# Side-chain replacements in a minibinder against aspartate kinase

The target is a bacterial aspartate kinase, possibly a single domain of it. This enzyme phosphorylates aspartate at the start of the pathways to several amino acids.

Target sequence: MTKILIGGILQAKNYTMLKVVGLPNKPGFAGRILTKLGRANINLHFIAEGEDAQGFANMTICIYPGDAKEAVRIIQSQENGNMKQSVEEIPHIASLTVYGPHFREKPAISGEMCSALGKIDVNILGMSTSISSICCLIKDDDFDRAYDALLSVFDLP

Starting binder, 89 residues: MTFEEALEKYANEEIKEKVLKVKEDALKEIEEKKINQLSDYIDIVFGYGYDKYGLPDDEEWYQKTAYILAVLVKEIFGLDQPPTAPSDN

Folding the sequences together gives this model.
């Protein structure tokens, strides 16, 4: 059986996930938050946006834990009329980012990641893809098992 | 392994020249556009490497050139851990 060829895996452990809920589902609102985070020099290891069942926007980001206090302050300072947005801080988050050239032309890769982690019952807390990468967020405690599972399906360096 | 060490171990002279141009172009774009997302760093660095400067991506070179670029991403974005280095066989 031939494993799927990738360039490798970038890893990070002991990061903080911020789950932001209750955002207005309005053009530009999440973007203003992201712009302010950038102006504060807060690098985003992971970002995903969506909509909840009640129609509010939500946002999941993963950042260095030393940036979490400032990031939460920025997010919670945004005026939202009479509505509330809340931020849940979840520490001890790891990421595994599979990279390689032209990944968007290889759609099976994300499916293989999900299947491999699912077989060992690792919960994927978030997943995001780009042209050359696929990132998943997991708990730190699952990191070693998850990394080994990815080695079983990918041809790594 | 640092970016400099990865270049010395895995690149030939032509690849080293190209990767140094990748670094220069990527840092310029990141600063100009205020890029702060890891996935964008990866896409920018890999785009310059493979699409603009034509780094080799055949079976012999793929993981070596990708590793060098991933180490660059790790260093310019500020990750603590390096990617897994290519096997020596």
């Amino acid at each position: 059986m031939t494993k799927i060829l990738i360039g490798g895996i970038l890893q990070a452990k002991n990061y903080t996930m911020l789950k932001v809920v209750g955002l207005p589902n309005k053009p530009g609102f999440a973007g203003r938050i992201l712009t302010k985070l950038g102006r504060a020099n807060i690098n985003l290891h992971f970002i995903a946006e969506g909509e909840d069942a009640q129609g509010f926007a939500n946002m999941t980001i993963c950042i260095y834990p030393g940036d979490a206090k400032e990031a939460v302050r920025i997010i919670q300072s945004q005026e939202n009329g009479n509505m509330k947005q809340s931020v849940e801080e979840i520490p001890h988050i790891a990421s595994l980012t599979v990279y390689g050239p032209h990944f968007r032309e290889k759609p099976a890769i994300s499916g293989e990641m999900c299947s491999a982690l699912g077989k060992i019952d690792v919960n994927i807390l978030g997943m995001s893809t780009s042209i050359s990468s696929i990132c998943c967020l997991i708990k730190d405690d699952d990191f070693d098992r998850a990394y080994d599972a990815l080695l079983s399906v990918f041809d790594l360096p | 392994m640092t970016f400099e060490e990865a270049l010395e171990k895995y690149a030939n002279e032509e690849i080293k020249e190209k990767v140094l141009k990748v670094k220069e172009d990527a840092l310029k774009e990141i600063e100009e556009k205020k890029i702060n997302q890891l996935s964008d760093y990866i896409d920018i660095v890999f785009g310059y490497g493979y699409d603009k400067y034509g780094l080799p991506d055949d079976e012999e070179w793929y993981q070596k050139t990708a590793y060098i670029l991933a180490v660059l991403v790790k260093e310019i974005f500020g990750l603590d851990q390096p990617p897994t280095a290519p096997s020596d066989n």

The site on the target combines strand residues, including I9, L10, Q11, H45, T97 and Y99, with loops around I42 to L44, G100 to P101 and S130 to S132, and the chain end at P157. The binder meets it with helices 3 and 4, the loop before helix 3 and its C-terminal tail.

All structures and changes in binding described here are computed, and none is measured. Each step modifies the current lead, initially the starting binder, and is compared with it.

## Step 1: A66S, Q81L, T84I

Together, A66S, Q81L and T84I give a predicted gain in binding. In the tail, T84 hydrogen bonds to target Y147, whereas I84 packs against target I9 and Y147 and forms a backbone hydrogen bond with I9. L81 keeps the contact Q81 has with target Q11 and also reaches target K13. In helix 4, S66 rests against target Y99, which A66 only grazes.

Binder P82 gains a backbone hydrogen bond to target Q11, although binder L79 and P83 lose some packing. Nonpolar side chains may help seat the tail along the target strand, but no single replacement can take the credit. This design becomes the current lead.

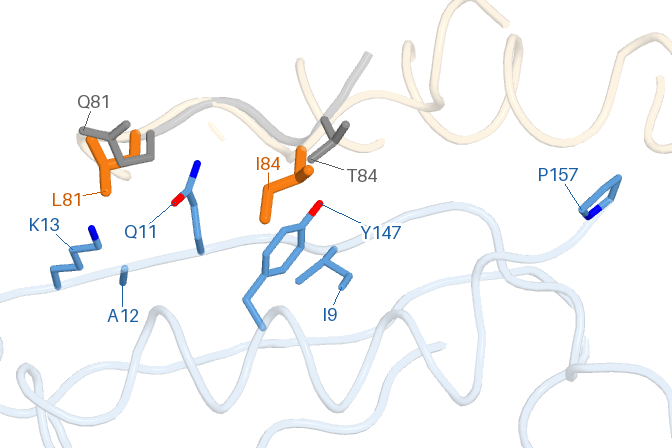
T84I and Q81L near target I9, Q11, K13 and Y147, with old side chains in gray, new ones in orange and target residues in blue. In every panel, a dashed line is a polar contact in that particular model; some don't hold up in repeat predictions, and the text doesn't count them.

## Step 2: I42F, F77Y, P82E

Predicted affinity decreases with I42F, F77Y and P82E. In helix 3, I42 sits against target L10, S132 and S133, while the larger F42 exchanges S132 for Y99. At the end of helix 4, Y77 still touches target N43 but lacks the backbone hydrogen bond F77 makes to it. In the tail, E82 contacts target Q11, while binder L81 comes away from target Q11 and K13. Any of these shifts could contribute, and the lead stays.

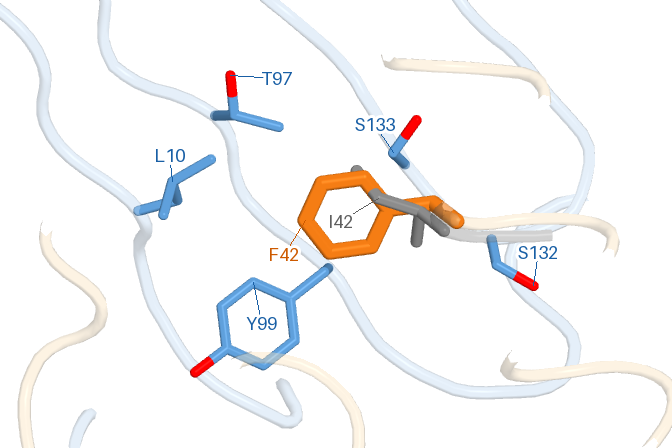
I42F beside target L10, Y99, S132 and S133.

## Step 3: P82E

P82E alone is computed to be unfavorable. Like the proline, E82 hydrogen bonds to target Q11 through its backbone, and it adds packing there, but binder L81 again loses target Q11 and K13. Proline restricts the backbone, so it may hold the tail in a useful shape. This replacement could explain some of the predicted loss in step 2, and it is not kept.

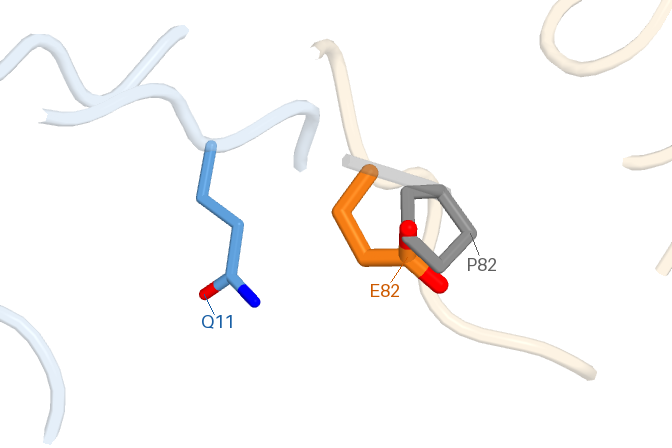
P82E next to target Q11.

## Step 4: F77T, L79W, I84N

The design with F77T, L79W and I84N is predicted to bind worse. The small T77 loses the hold F77 has on target N43. Where L79 only skirts the surface, W79 leans on target N43 and H45. N84 adds hydrogen bonds to target Y147 and the I9 backbone and touches target P157, but gives up the isoleucine's packing on I9 and Y147. Binder L81 also loses its contacts. The new polar bonds may not repay the lost nonpolar contact, though the three effects cannot be separated. The lead is unchanged.

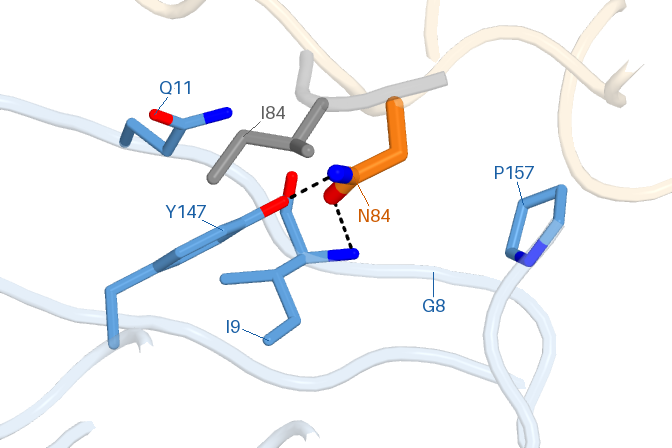
I84N among target I9, Q11, Y147 and P157.

## Step 5: L38F, D43N, L79N

Combining L38F, D43N and L79N produces a predicted loss. In helix 3, F38 extends the leucine's contact with target H45 to target L10 and T97. Tail residue N79 finds a hydrogen bond to target Y15.

D43, also in helix 3, hydrogen bonds to target S130 and the backbone of I131 and S132, whereas N43 in the binder hardly meets that loop. A carboxylate accepts hydrogen bonds through both oxygens, and an amide turns one of those positions into a donor. This is a plausible cause, though it is not tested alone. The set is dropped.

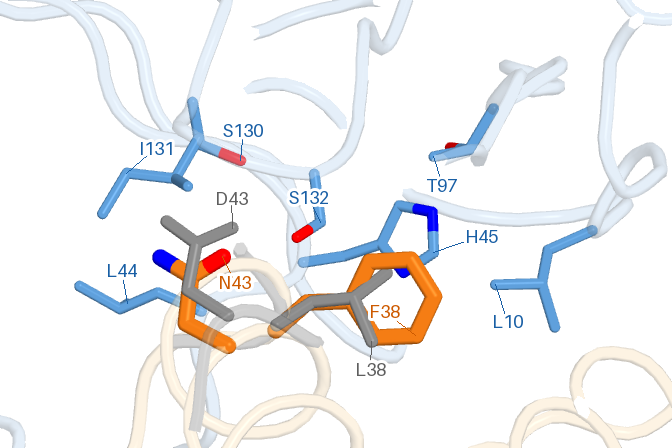
L38F and D43N with target L10, H45, T97 and S130 to S132.

## Step 6: A85N

A85N leaves predicted affinity essentially unchanged. Neither side chain makes a lasting contact with the target from this tail position, so the added amide has no evident partner. The lead keeps A85.

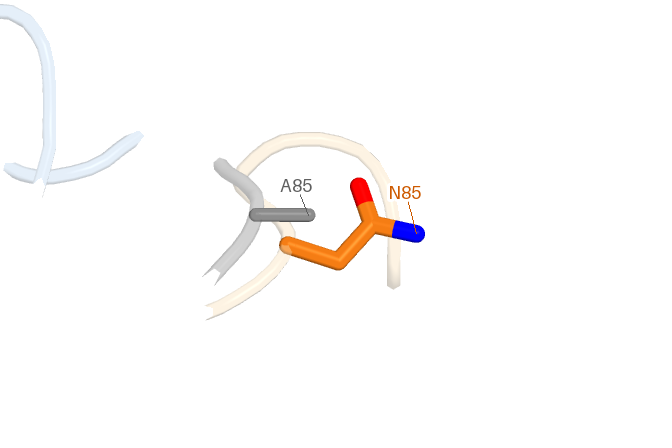
A85N, with no target residue close enough to be drawn.

## Step 7: L79V

With L79V, the binder is predicted to bind about as well as before. L79 lightly brushes target L10, Q11, Y15 and H45, while V79 settles against target N43. The tail rearranges: binder D80 gains a backbone hydrogen bond to target Y15, as binder L81 and P82 lose their contacts. These changes may offset one another, which suggests that the L81 contacts are not indispensable. L79 stays.

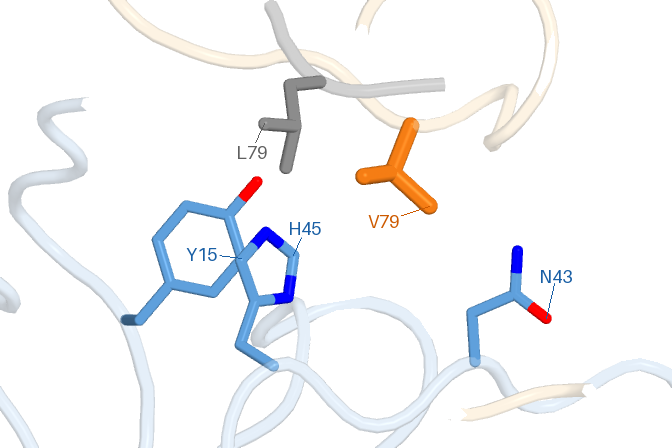
L79V near target Y15, N43 and H45, with the old binder laid onto the new pose.

## Step 8: D43E, Y62R, K74L

D43E, Y62R and K74L bring a large predicted loss. E43 preserves the aspartate's hydrogen bonds to the target S130 loop and packs more widely on it. In helix 4, R62 retains the tyrosine's contacts with target L5 and P101 but not I6, and neighboring binder Q63 loses its hydrogen bond to the I6 backbone. L74 has no stable contact, where K74 just reaches target L10.

A flexible, charged side chain may suit the nonpolar patch at position 62 poorly, but the contacts do not fully explain so large an effect. None of the three is retained.

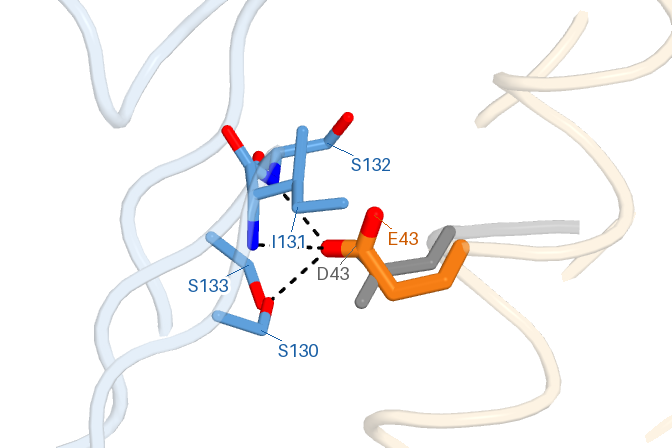
D43E against target S130, I131, S132 and S133.

## Step 9: Q37E

Q37E is computed to be neutral. In the loop before helix 3, both side chains lie against target L44 and I47. They are similar in shape, and the added charge appears to matter little. The lead keeps Q37.

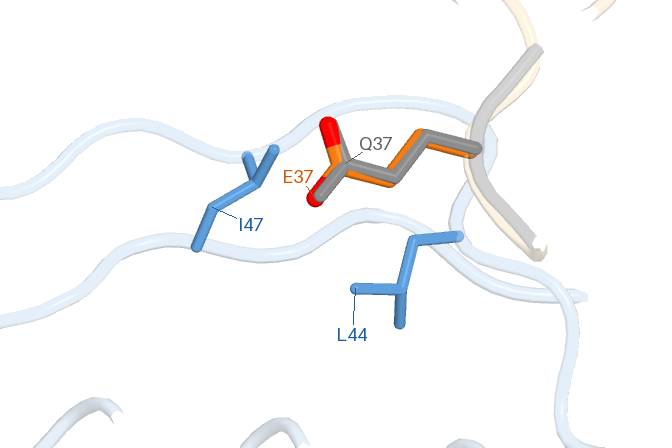
Q37E alongside target L44 and I47.

## Step 10: L38F

On its own, L38F is predicted to improve binding. The backbone hydrogen bond with target L44 and the packing on target H45 persist, while the ring also reaches target L10 and T97. Binder A70 now contacts target L10 as well. The broader aromatic side chain probably fills space that leucine leaves open over the strands.

The predicted loss in step 5 therefore points to D43N, L79N or both. F38 is carried forward in the new lead.

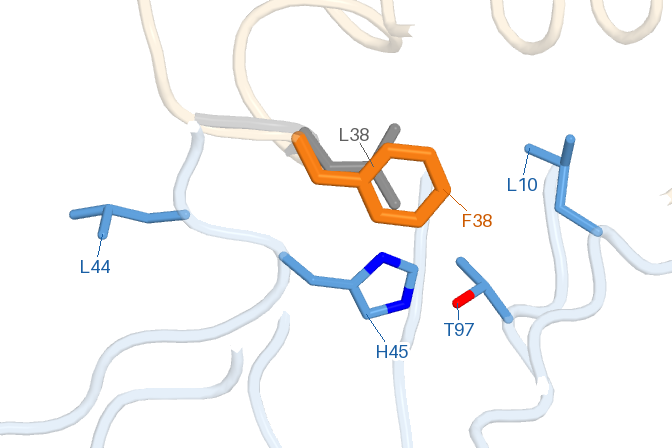
L38F among target L10, L44, H45 and T97.

## Step 11: S87R

Predicted affinity holds steady with S87R. Near the tip of the tail, R87 keeps the serine's backbone hydrogen bond with target P157 and adds packing on it. That bond needs no particular side chain, which may explain the tolerance. The lead keeps S87.

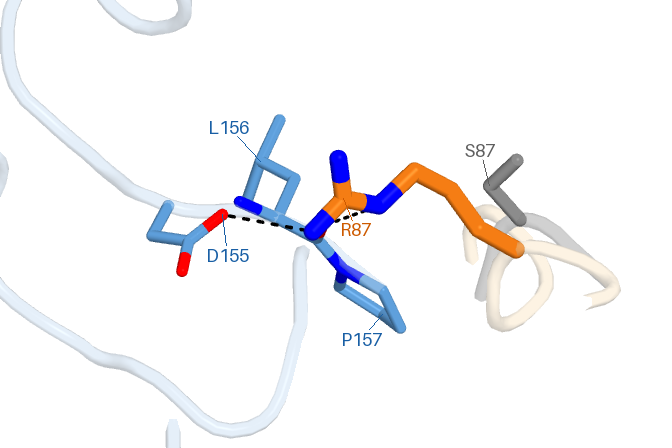
S87R near target D155, L156 and P157.

## Step 12: I84L

I84L makes no appreciable difference to predicted binding. Both isomers pack against target I9, Q11 and Y147 and share the backbone hydrogen bond with I9. Elsewhere, binder Y62 gains a hydrogen bond to target K106, without evident benefit. The position seems to accept either branching pattern, and I84 remains.

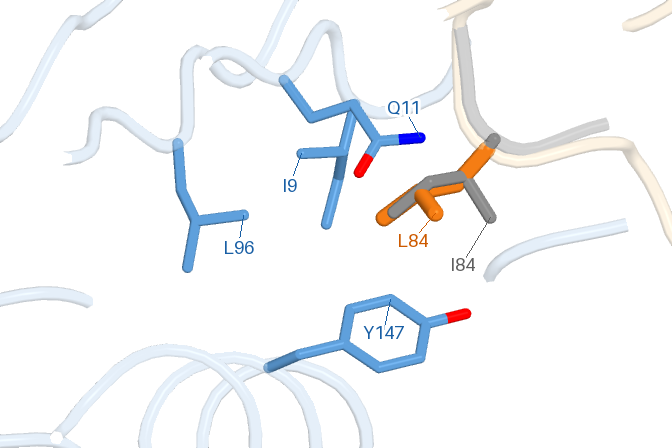
I84L beside target I9, Q11 and Y147.

## Step 13: L79F

Predicted affinity decreases sharply with L79F. The ring presses on target L10 and H45, which leucine only brushes, while binder I84 loses its packing on target I9. Both L10 and H45 already contact binder F38, so another ring may crowd the area and shift the tail. That would fit the tolerance for the smaller valine in step 7. The lead is kept.

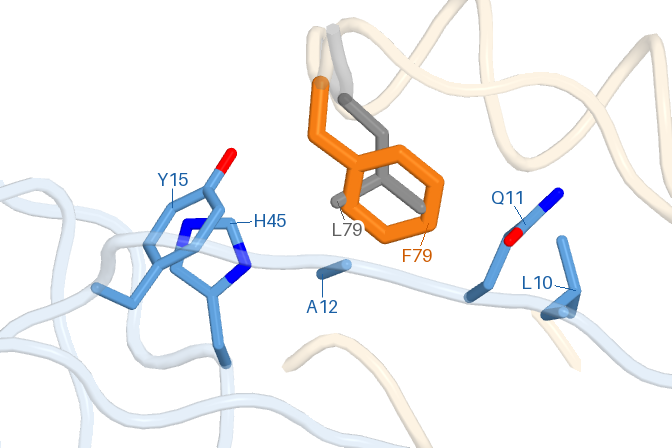
L79F near target L10, Q11, Y15 and H45.

## Step 14: A70E, F77G, L81I

A70E, F77G and L81I are predicted to impair binding severely. The complex cannot be modelled with confidence, so the new contacts are unknown. In the lead, A70 of helix 4 lies against target L10 and Y99, F77 against target N43 and H45, and L81 against target Q11 and K13. Glutamate could force a charge into a close nonpolar contact, and glycine removes a ring and tends to weaken helices. These explanations are tentative, and the set is discarded.

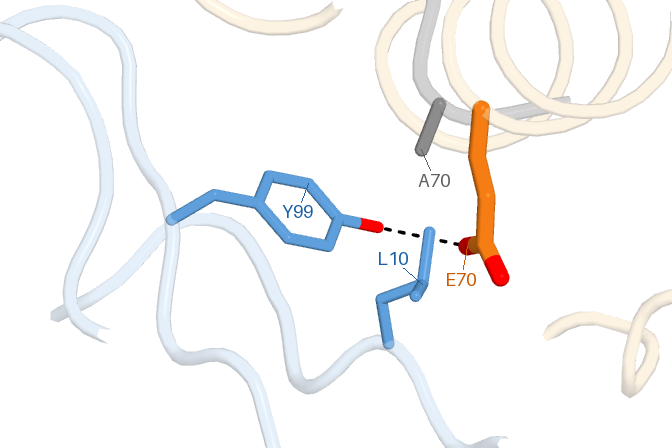
A70E with target L10 and Y99.

## Step 15: Q37N

Q37N gives neither a predicted gain nor a predicted loss. Q37 rests on target L44, while the shorter N37 only skims target L44 and I47. Taken with step 9, this suggests that the side chain contributes little. Q37 stays.

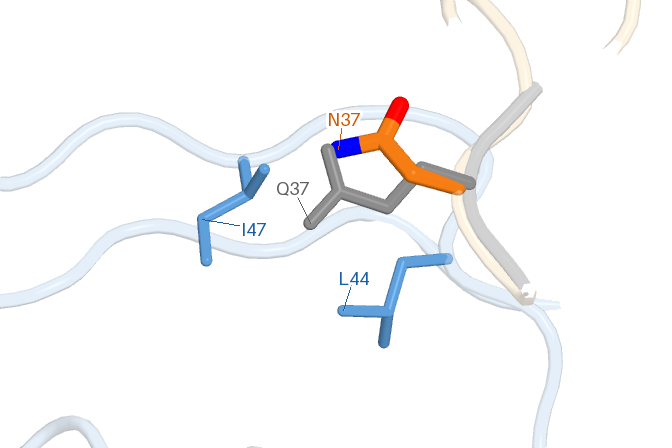
Q37N next to target L44 and I47.

## Step 16: F38L, D43E, I84R

The combination of F38L, D43E and I84R is computed to be unfavorable. L38 gives up target L10 and T97, undoing step 10. R84 still touches target Y147 but loses the packing on target I9 and Q11 and the backbone bond with I9. E43 keeps the hydrogen bonds to the target S130 loop and adds one to S132. The lost packing is a likely cause, while the effect of E43 itself remains unresolved. The lead stands.

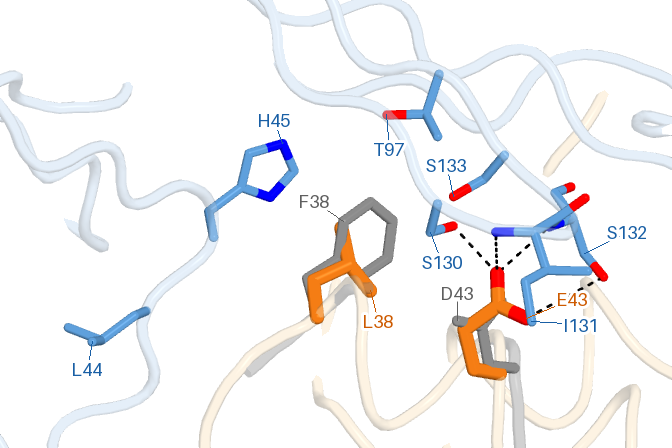
D43E and F38L with target H45, T97 and S130 to S133.

## Step 17: Y41L, Y62L, P86Y

With Y41L, Y62L and P86Y, the design is predicted to bind worse. In helix 3, L41 loses the tyrosine's faint contact with target N43. L62 keeps target I6, G7 and P101 but trades G100 for L5. Tail residue Y86, like P86, scarcely reaches target P157. Binder I42 comes off target L10, and binder L81 off target Q11 and K13. These scattered changes identify no single cause, and the lead is retained.

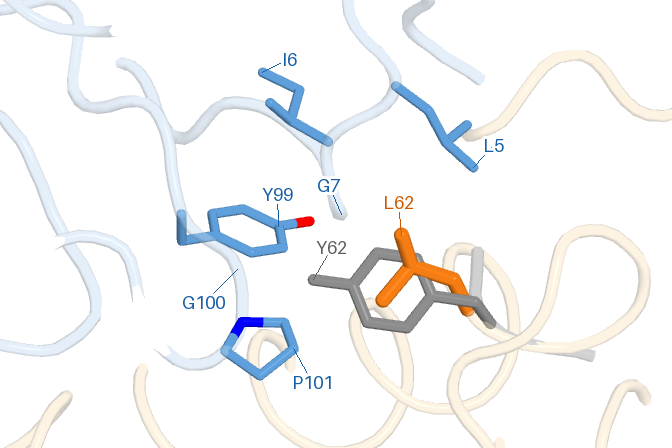
Y62L among target L5, I6, G7, G100 and P101.

## Step 18: D51E, F77L, L81G

D51E, F77L and L81G result in a predicted loss. Position 51, in helix 3, has no persistent target contact with either acid. L77 makes only glancing contact with target N43, losing the backbone hydrogen bond to it and the ring's packing on N43 and H45. G81 has no side chain to lay against target Q11 and K13. Reduced packing and a looser tail are reasonable explanations, and the lead is unchanged.

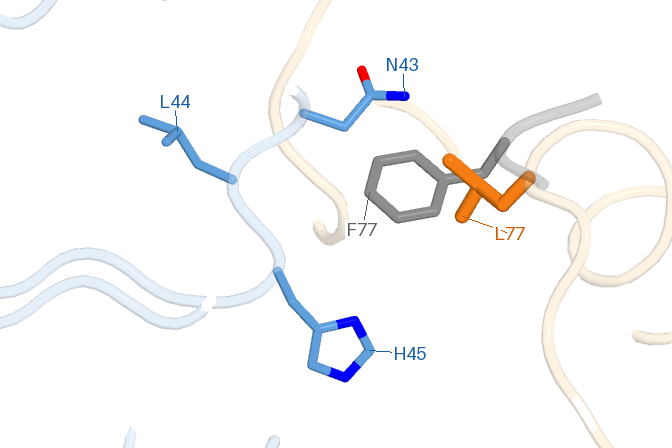
F77L near target N43, L44 and H45.

## The final design

The best design is the lead from step 10, carrying L38F, A66S, Q81L and T84I. It is predicted to bind far better than the starting binder, and its interface is modelled with confidence.

Final sequence: MTFEEALEKYANEEIKEKVLKVKEDALKEIEEKKINQFSDYIDIVFGYGYDKYGLPDDEEWYQKTSYILAVLVKEIFGLDLPPIAPSDN

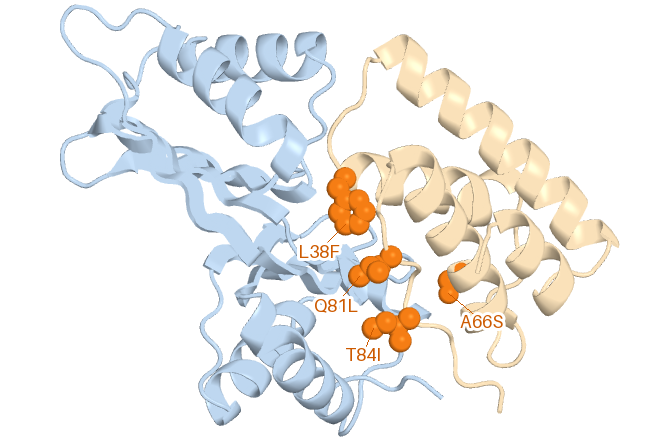
The whole final complex, with the target in pale blue, the binder in pale orange and side chains that differ from the start as orange spheres.

## What this target wants from a binder

The predictions favor nonpolar coverage of the target strands. The clearest case is phenylalanine at binder position 38, spanning target L10, H45 and T97. Binder I42, F46, S66 and A70 cover the neighboring surface around target L10, Y99 and S132. Binder Y62 lies against target I6, G7, G100 and P101, and binder F77 against target N43 and H45. Every design replacing either ring has lower predicted affinity, though always with other replacements present.

Hydrogen bonds tie down the edges: binder N36 and F38 to the target I42 to L44 loop, binder Q63 to target I6 and D155, and binder D43 to the target S130 loop. The models favor keeping aspartate at 43, since asparagine loses those bonds and glutamate appears only in combinations predicted to bind worse.

In the binder's tail, the predictions favor proline at 82 and isoleucine or leucine at 84, against target I9, Q11 and Y147, with L81 as a less certain contributor. Leucine or valine suits position 79, and positions 37, 85 and 87 tolerate the replacements tried. The predictions argue most directly against phenylalanine at 79 and glutamate at 82. On the weaker evidence of combined replacements, they also discourage a charge at 62 or 70, asparagine or arginine at 84, and a smaller side chain at 77.